Editing a nanobody against a cold-shock protein

Target, a cold-shock protein: MANGTVKFFNQDKGFGFITPDDGGQDVFVHVSAVQGSTPLRDGQKVSYDLGQDRKTGKSKAENVRAI

Starting nanobody, numbered sequentially along the chain: QVQLVESGGGLVQAGGSLRLSCAVSGRLSDILSMGWFRQAPGKEREFVATIYVEGGITLYADSVKGRFTISRDTAKNMVFLQMNSLKIEDTALYYCAVEALEGGNYSSPDDIYDYWGQGTQVTVSS

The two are predicted to dock like this:
């Protein structure tokens, strides 16, 4: 589990990026990985699990929650 | 028809530099990302670098951070990989790849299509 801040979230396209609190590269988030009913917004603080896209090996966020 | 054409590979001494180019032609819906992957003989293909069209966000594999820089030319649908401080371990076939959104939205992961080039060989010698 990691914490971060939503850098941006494009509601129309269903994806965005999270800036990790610990530093490091921004992390891709797809809308399907967002828990609960609260829409993500730019600047929203979140917790998430760091996963990998199986076809590309790129990092992605999973189980994303507003905090 | 979508075509991805890589160029710029070759033989280079360790410590040297190369710049890879990828030209994307044909009809694509919305491009999500453009990037580079590589595969050495007997190994699985691995992620190298990607640039996301929205936001201009660049991502790198740990093994290339600080040595490789990805960039794009938005007017020409081209993506580039500047490779500096090359190591023997960087020897591989380098593929350009594009992720595109079918229909302009992707509320499902299944709406993302992957397009791949044929690859360009990079060989780093001691």
């Amino acid at each position: 589990m990691a914490n971060g801040t939503v850098k941006f979230f494009n509601q129309d396209k269903g994806f965005g990026f999270i800036t990790p609190d610990d530093g490091g590269q921004d992390v891709f988030v797809h809308v399907s990985a967002v828990q609960g009913s609260t829409p993500l917004r730019d600047g929203q603080k979140v917790s998430y699990d760091l996963g990998q896209d199986r076809k590309t090996g790129k990092s992605k966020a999973e189980n994303v929650r507003a905090i | 028809q979508v075509q991805l054409v890589e160029s710029g590979g070759g033989l280079v001494q360790a410590g040297g530099s190369l710049r890879l180019s990828c030209a994307v032609s044909g009809r694509l819906s919305d491009i999500l990302s453009m990037g580079w992957f590589r595969q050495a003989p007997g190994k699985e293909r691995e992620f190298v670098a990607t640039i996301y069209v929205e936001g201009g966000i660049t991502l790198y594999a740990d093994s290339v951070k600080g040595r490789f820089t990805i960039s794009r030319d938005t007017a020409k649908n081209m993506v580039f990989l500047q490779m500096n401080s090359l190591k023997i371990e960087d020897t591989a076939l380098y593929y350009c790849a594009v992720e595109a959104l079918e229909g302009g939205n992707y509320s499902s992961p299944d709406d993302i299509y992957d397009y791949w080039g044929q690859g360009t060989q990079v060989t780093v010698s001691s």

All interfaces here are computer models, and every effect on binding is predicted from them rather than measured.

1. Would you expect Y52W, in CDR2, to loosen the starting binder's hold on the target? Prediction: Yes, the modelled hold loosens greatly. Binder Y52 rests against target F17 and F28 and forms a hydrogen bond with target K58. With tryptophan there, the binder has no reliable placement on the target. Tryptophan is still aromatic, but it is larger and lacks the hydroxyl, so the site may depend on tyrosine's particular shape and polar tip. The starting design remains the current lead.

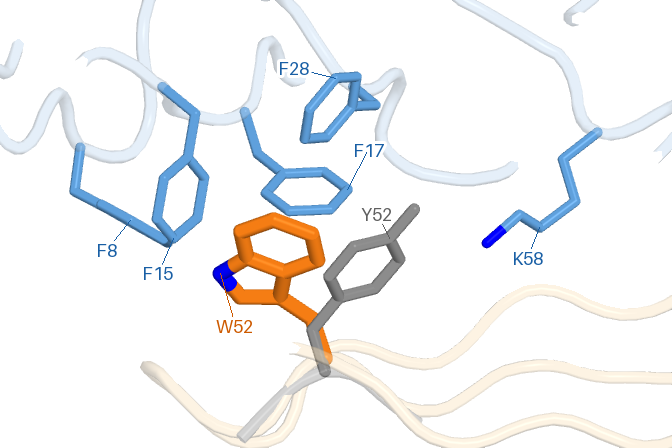
Y52W is laid onto the earlier design's pose near target F15, F17, F28 and K58, with the old side chain gray, the new one orange and target residues blue. Throughout, dashed lines are the polar contacts of just the one model drawn; the discussion ignores those that don't recur across predictions.

2. What is the net effect on binding when the current lead takes the CDR3 edit E99L? Prediction: A net loss in computed binding. Binder E99 forms a salt bridge with target K58, which uncharged leucine cannot do. The mutant's binding geometry is uncertain, but the missing charge pair is a likely cause of the loss. The current lead keeps E99.

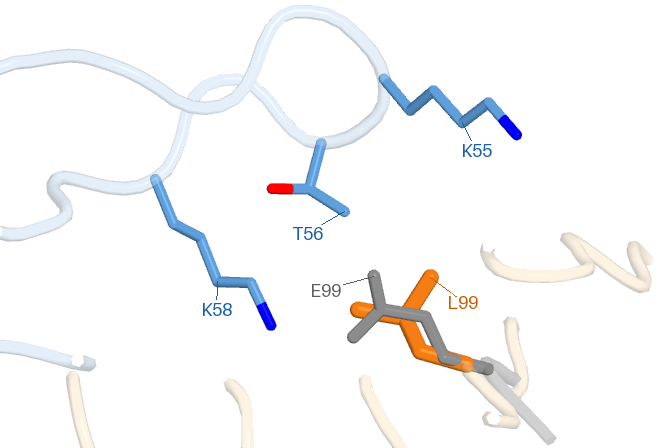
Binder edit E99L is shown with target K55, T56 and K58.

3. What's the binding verdict on E54T, in CDR2? Prediction: Indifferent, with no real change expected. Binder E54 lies against target F8, N10 and F15 and hydrogen-bonds to N10. The shorter threonine gives up N10 but still meets both rings, which suggests that the hydrogen bond adds little overall. The edit is not kept.

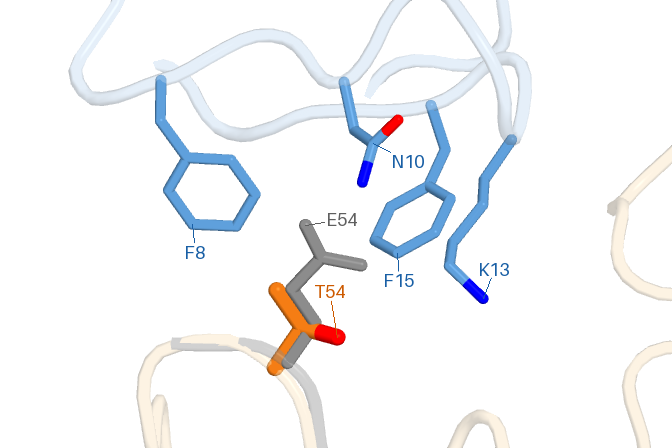
Binder edit E54T is shown with target F8, N10, K13 and F15.

4. Would you expect L101I, in CDR3, to loosen the binder's hold? Prediction: No, the modelled hold is about the same. Binder L101 touches target K13, whereas isoleucine, which branches closer to the backbone, makes no consistent contact with the target. Leucine's contact therefore seems to be worth little. The current lead is unchanged.

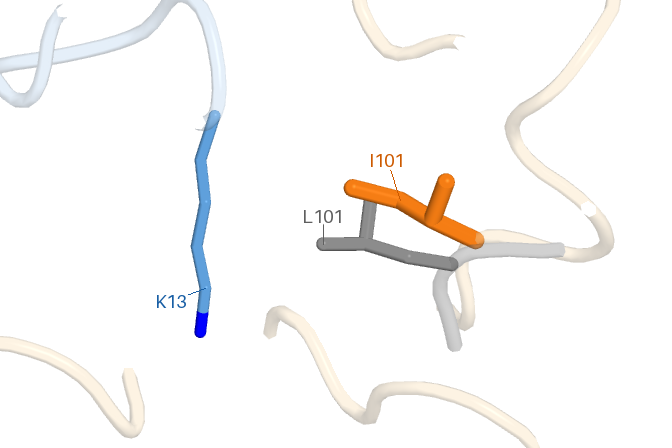
Binder edit L101I is shown beside target K13.

5. What is the net effect on binding of making the CDR2 mutant I57Y? Prediction: A large net loss in computed binding. Binder I57 sits against target F8 and F17, a compact nonpolar side chain meeting aromatic rings. The tyrosine mutant cannot be placed on the target with confidence. Its long, polar-tipped ring probably fits this space poorly, even with aromatic neighbours. The current lead keeps I57.

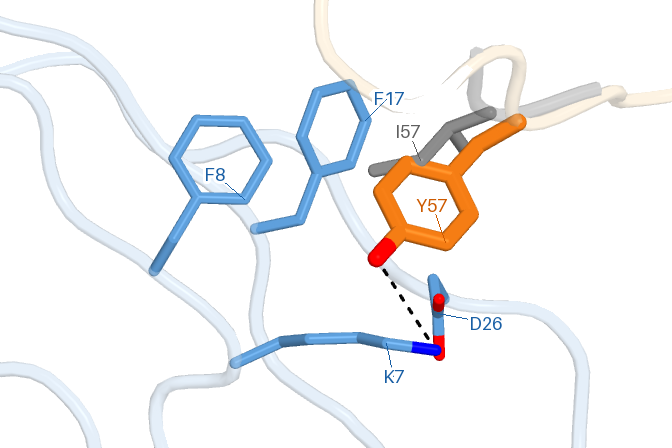
Binder edit I57Y is shown with target K7, F8, F17 and D26.

6. What's the binding verdict on I57E, at the same position? Prediction: Unfavorable, with far weaker binding expected. Isoleucine's fit against target F8 and F17 again gives way to an uncertain complex. Covering those rings with a carboxylate would strip water from a charged group, and nearby target D26 might repel it. Taken with I57Y, this points to a need for a compact, nonpolar side chain. The edit is dropped.

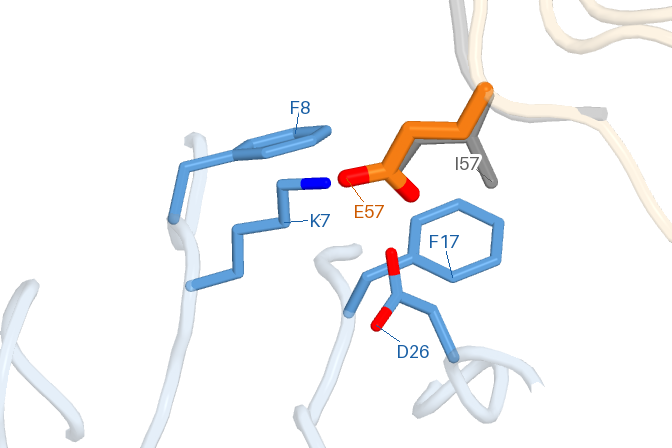
Binder edit I57E is laid onto the earlier design's pose, with target K7, F8, F17 and D26.

7. Would you expect S33V, in CDR1, to loosen the binder's hold? Prediction: Yes, the modelled hold loosens. Binder S33 only grazes target K58, yet the valine mutant has no well-defined binding position. So faint a contact does not explain the loss, though a branched, nonpolar side chain might crowd its surroundings. The current lead keeps S33.

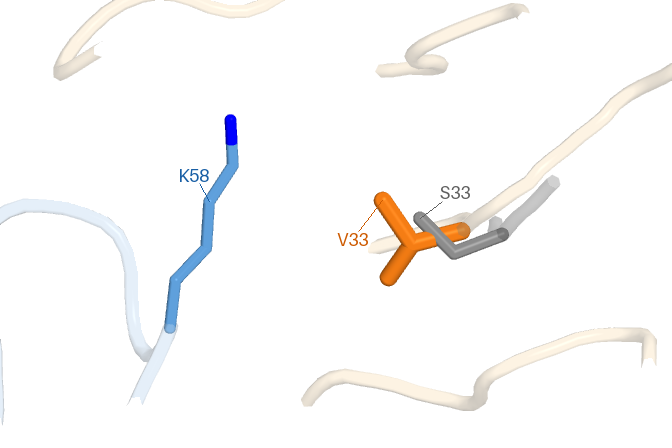
Binder edit S33V is shown beside target K58.

8. What is the net effect on binding when the current lead takes Y106F, in CDR3? Prediction: Essentially no net effect is computed. Binder Y106 makes backbone hydrogen bonds with target K13 and H30 and lies against target F15 and H30. Phenylalanine preserves those bonds and the F15 contact, while leaning on target K13 in place of H30. The hydroxyl appears dispensable, as makes sense for bonds made through the backbone. The edit is not adopted.

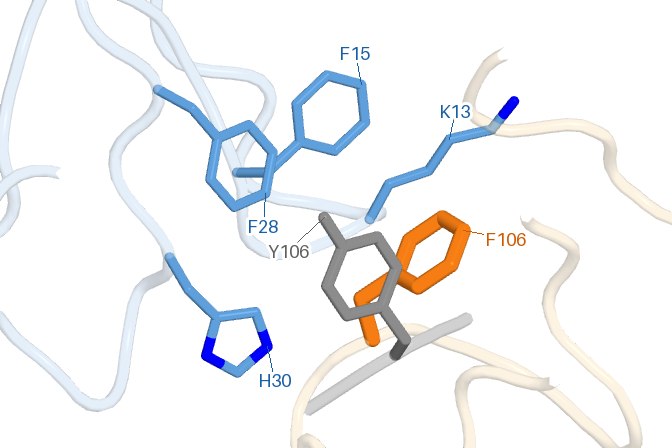
Binder edit Y106F is shown with target K13, F15, F28 and H30.

9. What's the binding verdict on P109L, in CDR3? Prediction: Indifferent, with binding expected to stay about level. Both proline and leucine rest on target H30, but contacts shift elsewhere. Binder L59 now meets target F17, and binder Y113 hydrogen-bonds to target K58. Meanwhile binder T50 leaves target K58, and the salt bridges from binder D30 to target K13 and from binder D114 to target K55 disappear. Removing proline's backbone constraint may let the interface resettle, with gains and losses roughly cancelling. The current lead keeps P109.

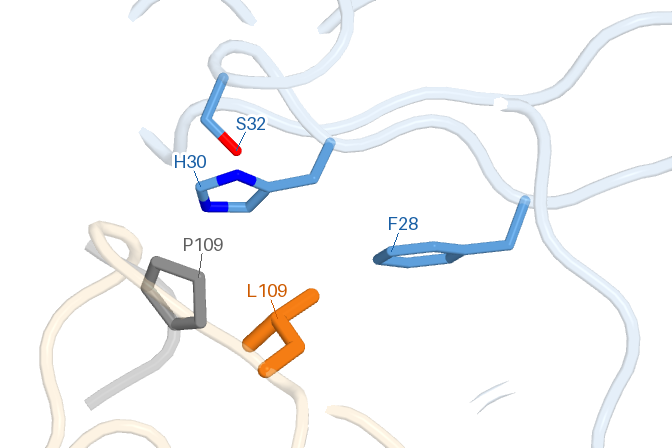
Binder edit P109L is shown with target F28, H30 and S32.

10. Would you expect L101F, in CDR3, to loosen the binder's hold? Prediction: No, it tightens the modelled hold. Where binder L101 touches target K13, phenylalanine reaches target F15. A broad, flat ring can plausibly cover this aromatic surface in a way that neither leucine nor isoleucine does. The L101F mutant becomes the current lead.

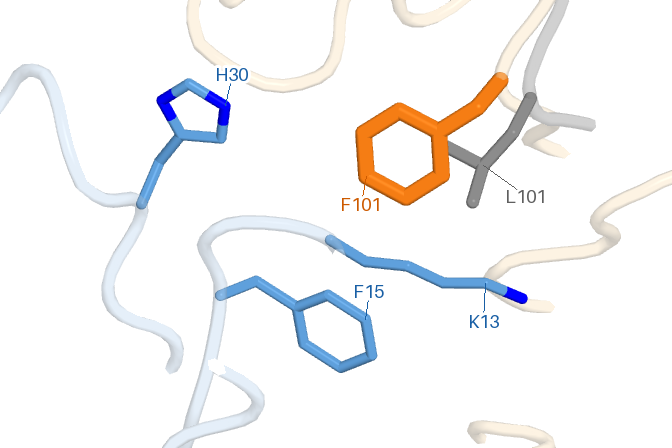
Binder edit L101F is shown with target K13, F15 and H30.

11. What is the net effect on binding of I57Y, now that the current lead carries L101F? Prediction: Again a large net loss in computed binding. Binder I57 still nestles against target F8 and F17, and tyrosine once more leaves the complex poorly defined. The gain in CDR3 apparently cannot make up for a poor fit in CDR2. The edit is discarded.

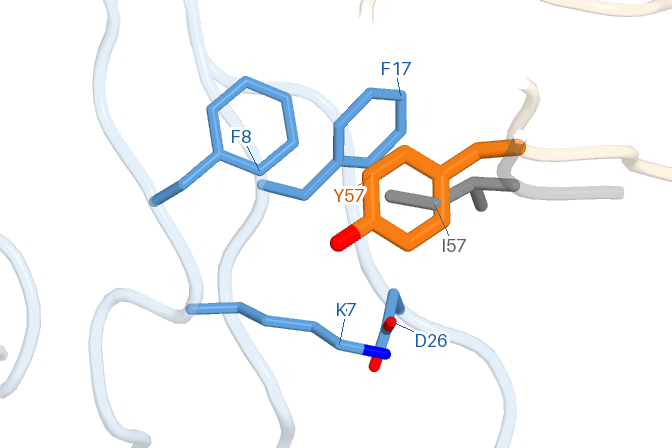
Binder edit I57Y is shown near target K7, F8, F17 and D26.

12. What's the binding verdict on S108D, in CDR3? Prediction: Indifferent, with no real change expected. Binder S108 only brushes target H30, and aspartate does the same. An acid can pair with a protonated histidine, but no such pairing appears here, perhaps because the contact is so peripheral. The current lead stays as it is.

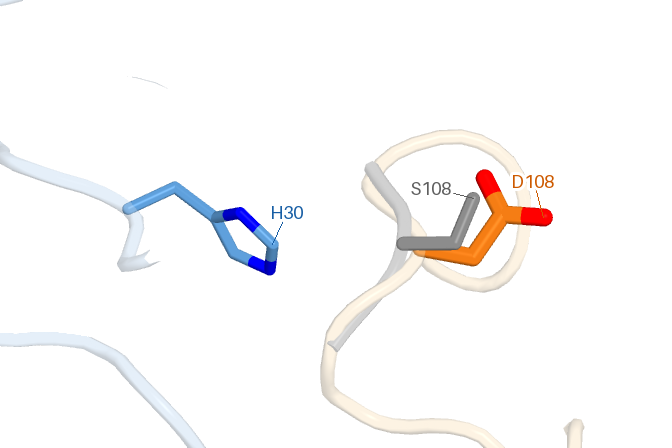
Binder edit S108D is shown beside target H30.

13. Would you expect Y113I, in CDR3, to loosen the binder's hold? Prediction: No, the modelled hold tightens. Neither binder Y113 nor its replacement keeps a steady contact with the target, so the contacts do not explain the gain. One possibility is that the smaller, branched side chain favors a loop shape suited to binding. The edit is kept, and the current lead is now L101F+Y113I.

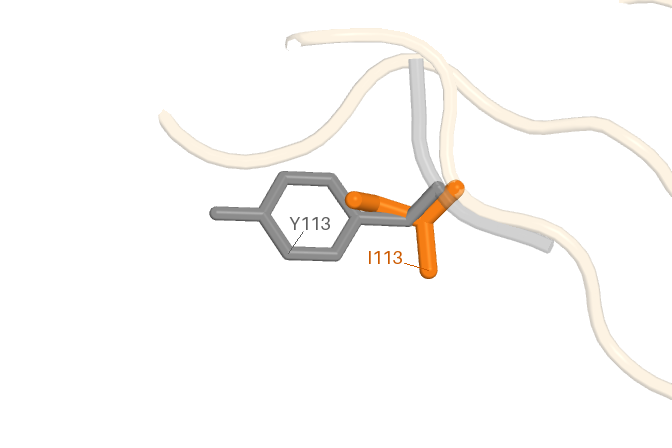
Binder edit Y113I is shown, with no target residue close enough to be drawn.

14. What is the net effect on binding of making the CDR3 mutant N105D? Prediction: No appreciable net effect is computed. The edit swaps an amide for a similarly sized carboxylate, and neither makes lasting contact with the target. Although the target site is rich in lysines, a negative charge without a partner seems to earn nothing. The current lead keeps N105.

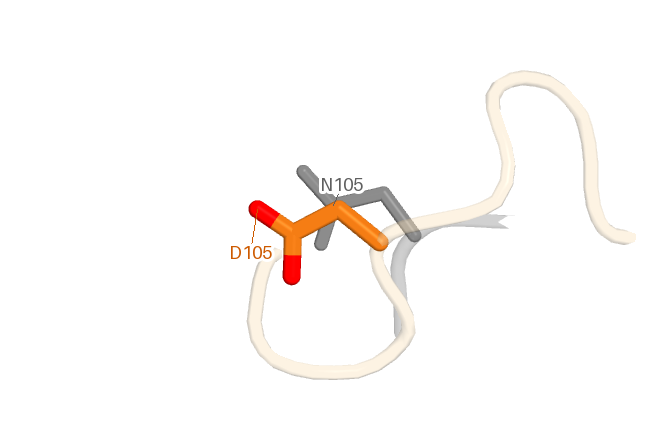
Binder edit N105D is shown, with no target residue near enough to appear.

15. What's the binding verdict on Y52L, in CDR2? Prediction: Unfavorable, with far weaker binding expected. Leucine is hydrophobic, but it offers neither the ring that binder Y52 sets against target F17 and F28 nor a group that can hydrogen-bond to target K58. No dependable arrangement of the complex emerges. Since larger tryptophan and smaller leucine both fare badly, tyrosine's combination of shape and hydroxyl probably matters, though these mutants do not separate the two. The current lead keeps Y52.

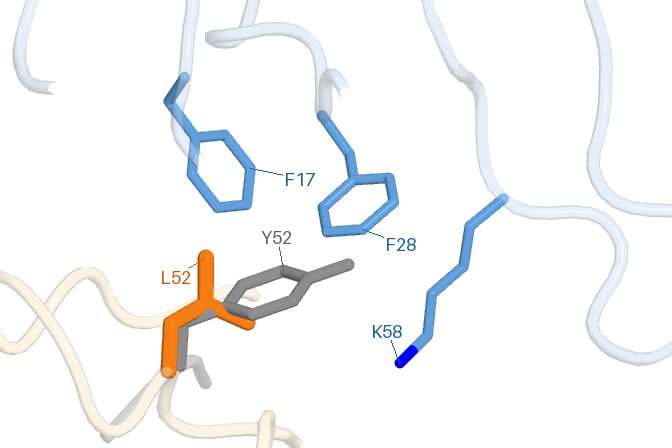
Binder edit Y52L is shown with target F17, F28 and K58.

16. Would you expect I57V, in CDR2, to loosen the binder's hold? Prediction: No, the modelled hold is essentially unchanged. Binder I57 touches target F8 and F17, while valine, one carbon smaller, retains only F17. Compared with tyrosine and glutamate, this suggests that staying compact and nonpolar matters more than reaching F8. The edit is not carried forward.

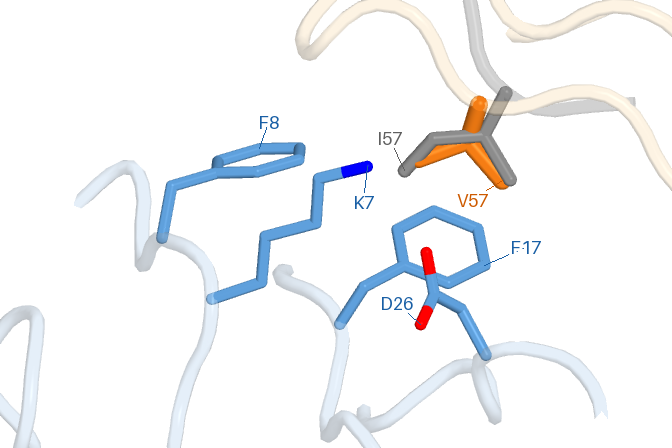
Binder edit I57V is shown with target K7, F8, F17 and D26.

17. What is the net effect on binding when the current lead takes D114V, in CDR3? Prediction: A net gain in computed binding. Binder D114 forms a salt bridge with target K55. Valine gives that up and settles against target K55 and T56, while binder P109 gains a backbone hydrogen bond to K55. Exposed salt bridges often add little because water competes for both charges, and lysine's long carbon chain offers nonpolar surface. A closer fit to this target loop may thus outweigh the lost charge pair. The current lead becomes L101F+Y113I+D114V.

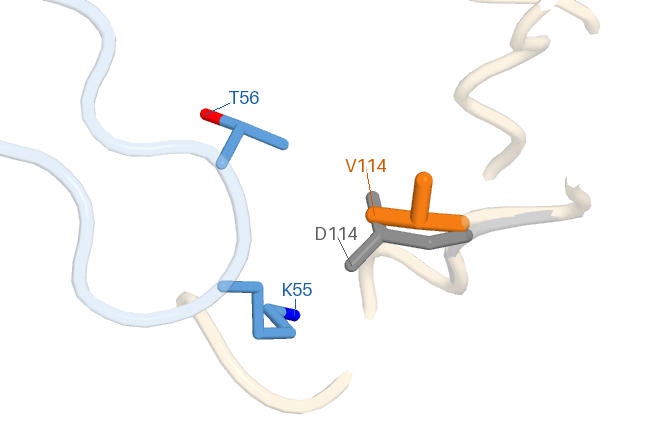
Binder edit D114V is shown with target K55 and T56.

18. What's the binding verdict on N105D, now that the current lead also carries D114V? Prediction: Indifferent, with no real change expected. Binder position 105 still has no steady target partner as either asparagine or aspartate. Removing an acid elsewhere in CDR3 apparently creates no use for one here. The edit is left out.

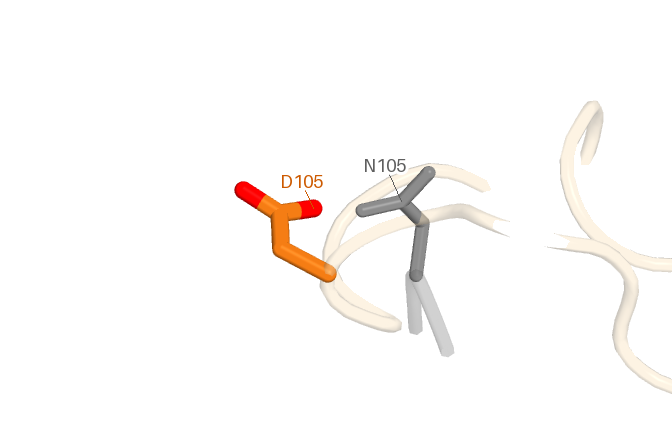
Binder edit N105D is shown in close-up, with no target residue within drawing range.

The best design overall is L101F+Y113I+D114V. Its interface is modelled with confidence, and it is predicted to bind far better than the starting nanobody.

Final sequence: QVQLVESGGGLVQAGGSLRLSCAVSGRLSDILSMGWFRQAPGKEREFVATIYVEGGITLYADSVKGRFTISRDTAKNMVFLQMNSLKIEDTALYYCAVEAFEGGNYSSPDDIIVYWGQGTQVTVSS

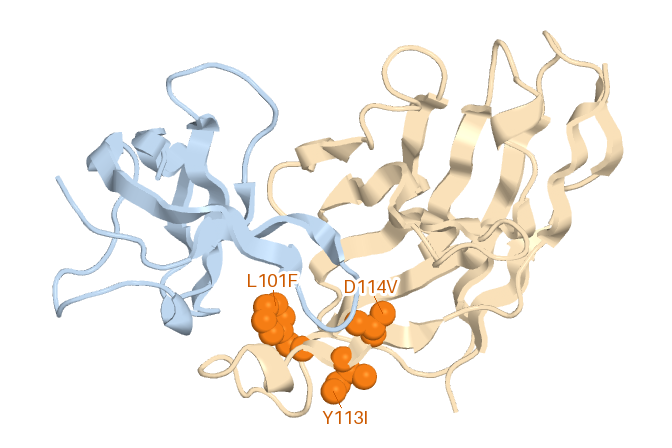
The whole final complex is shown with the target pale blue, the binder pale orange and the side chains of L101F+Y113I+D114V as orange spheres.

The predictions favor a binder that closely covers the target's aromatic patch of F8, F15, F17 and F28 while giving target K58 polar partners. On the binder, that means tyrosine at 52 for ring contact and a hydrogen bond, a compact nonpolar isoleucine or valine at 57, glutamate at 99 to pair with target K58, and phenylalanine at 101 to reach target F15. They also favor valine over aspartate at binder 114, against target K55 and T56, and isoleucine at binder 113, for reasons the contacts do not reveal.

The predictions argue against tryptophan or leucine at binder 52, a bulky ring or an acid at 57, leucine in place of the acid at 99, and valine in place of serine at 33. Binder positions 54, 105, 106, 108 and 109 tolerate the edits tried but gain nothing from them. Salt bridges are best judged one at a time: in these models the one to target K58 appears worth keeping, while the one to target K55 can be profitably traded for nonpolar contact.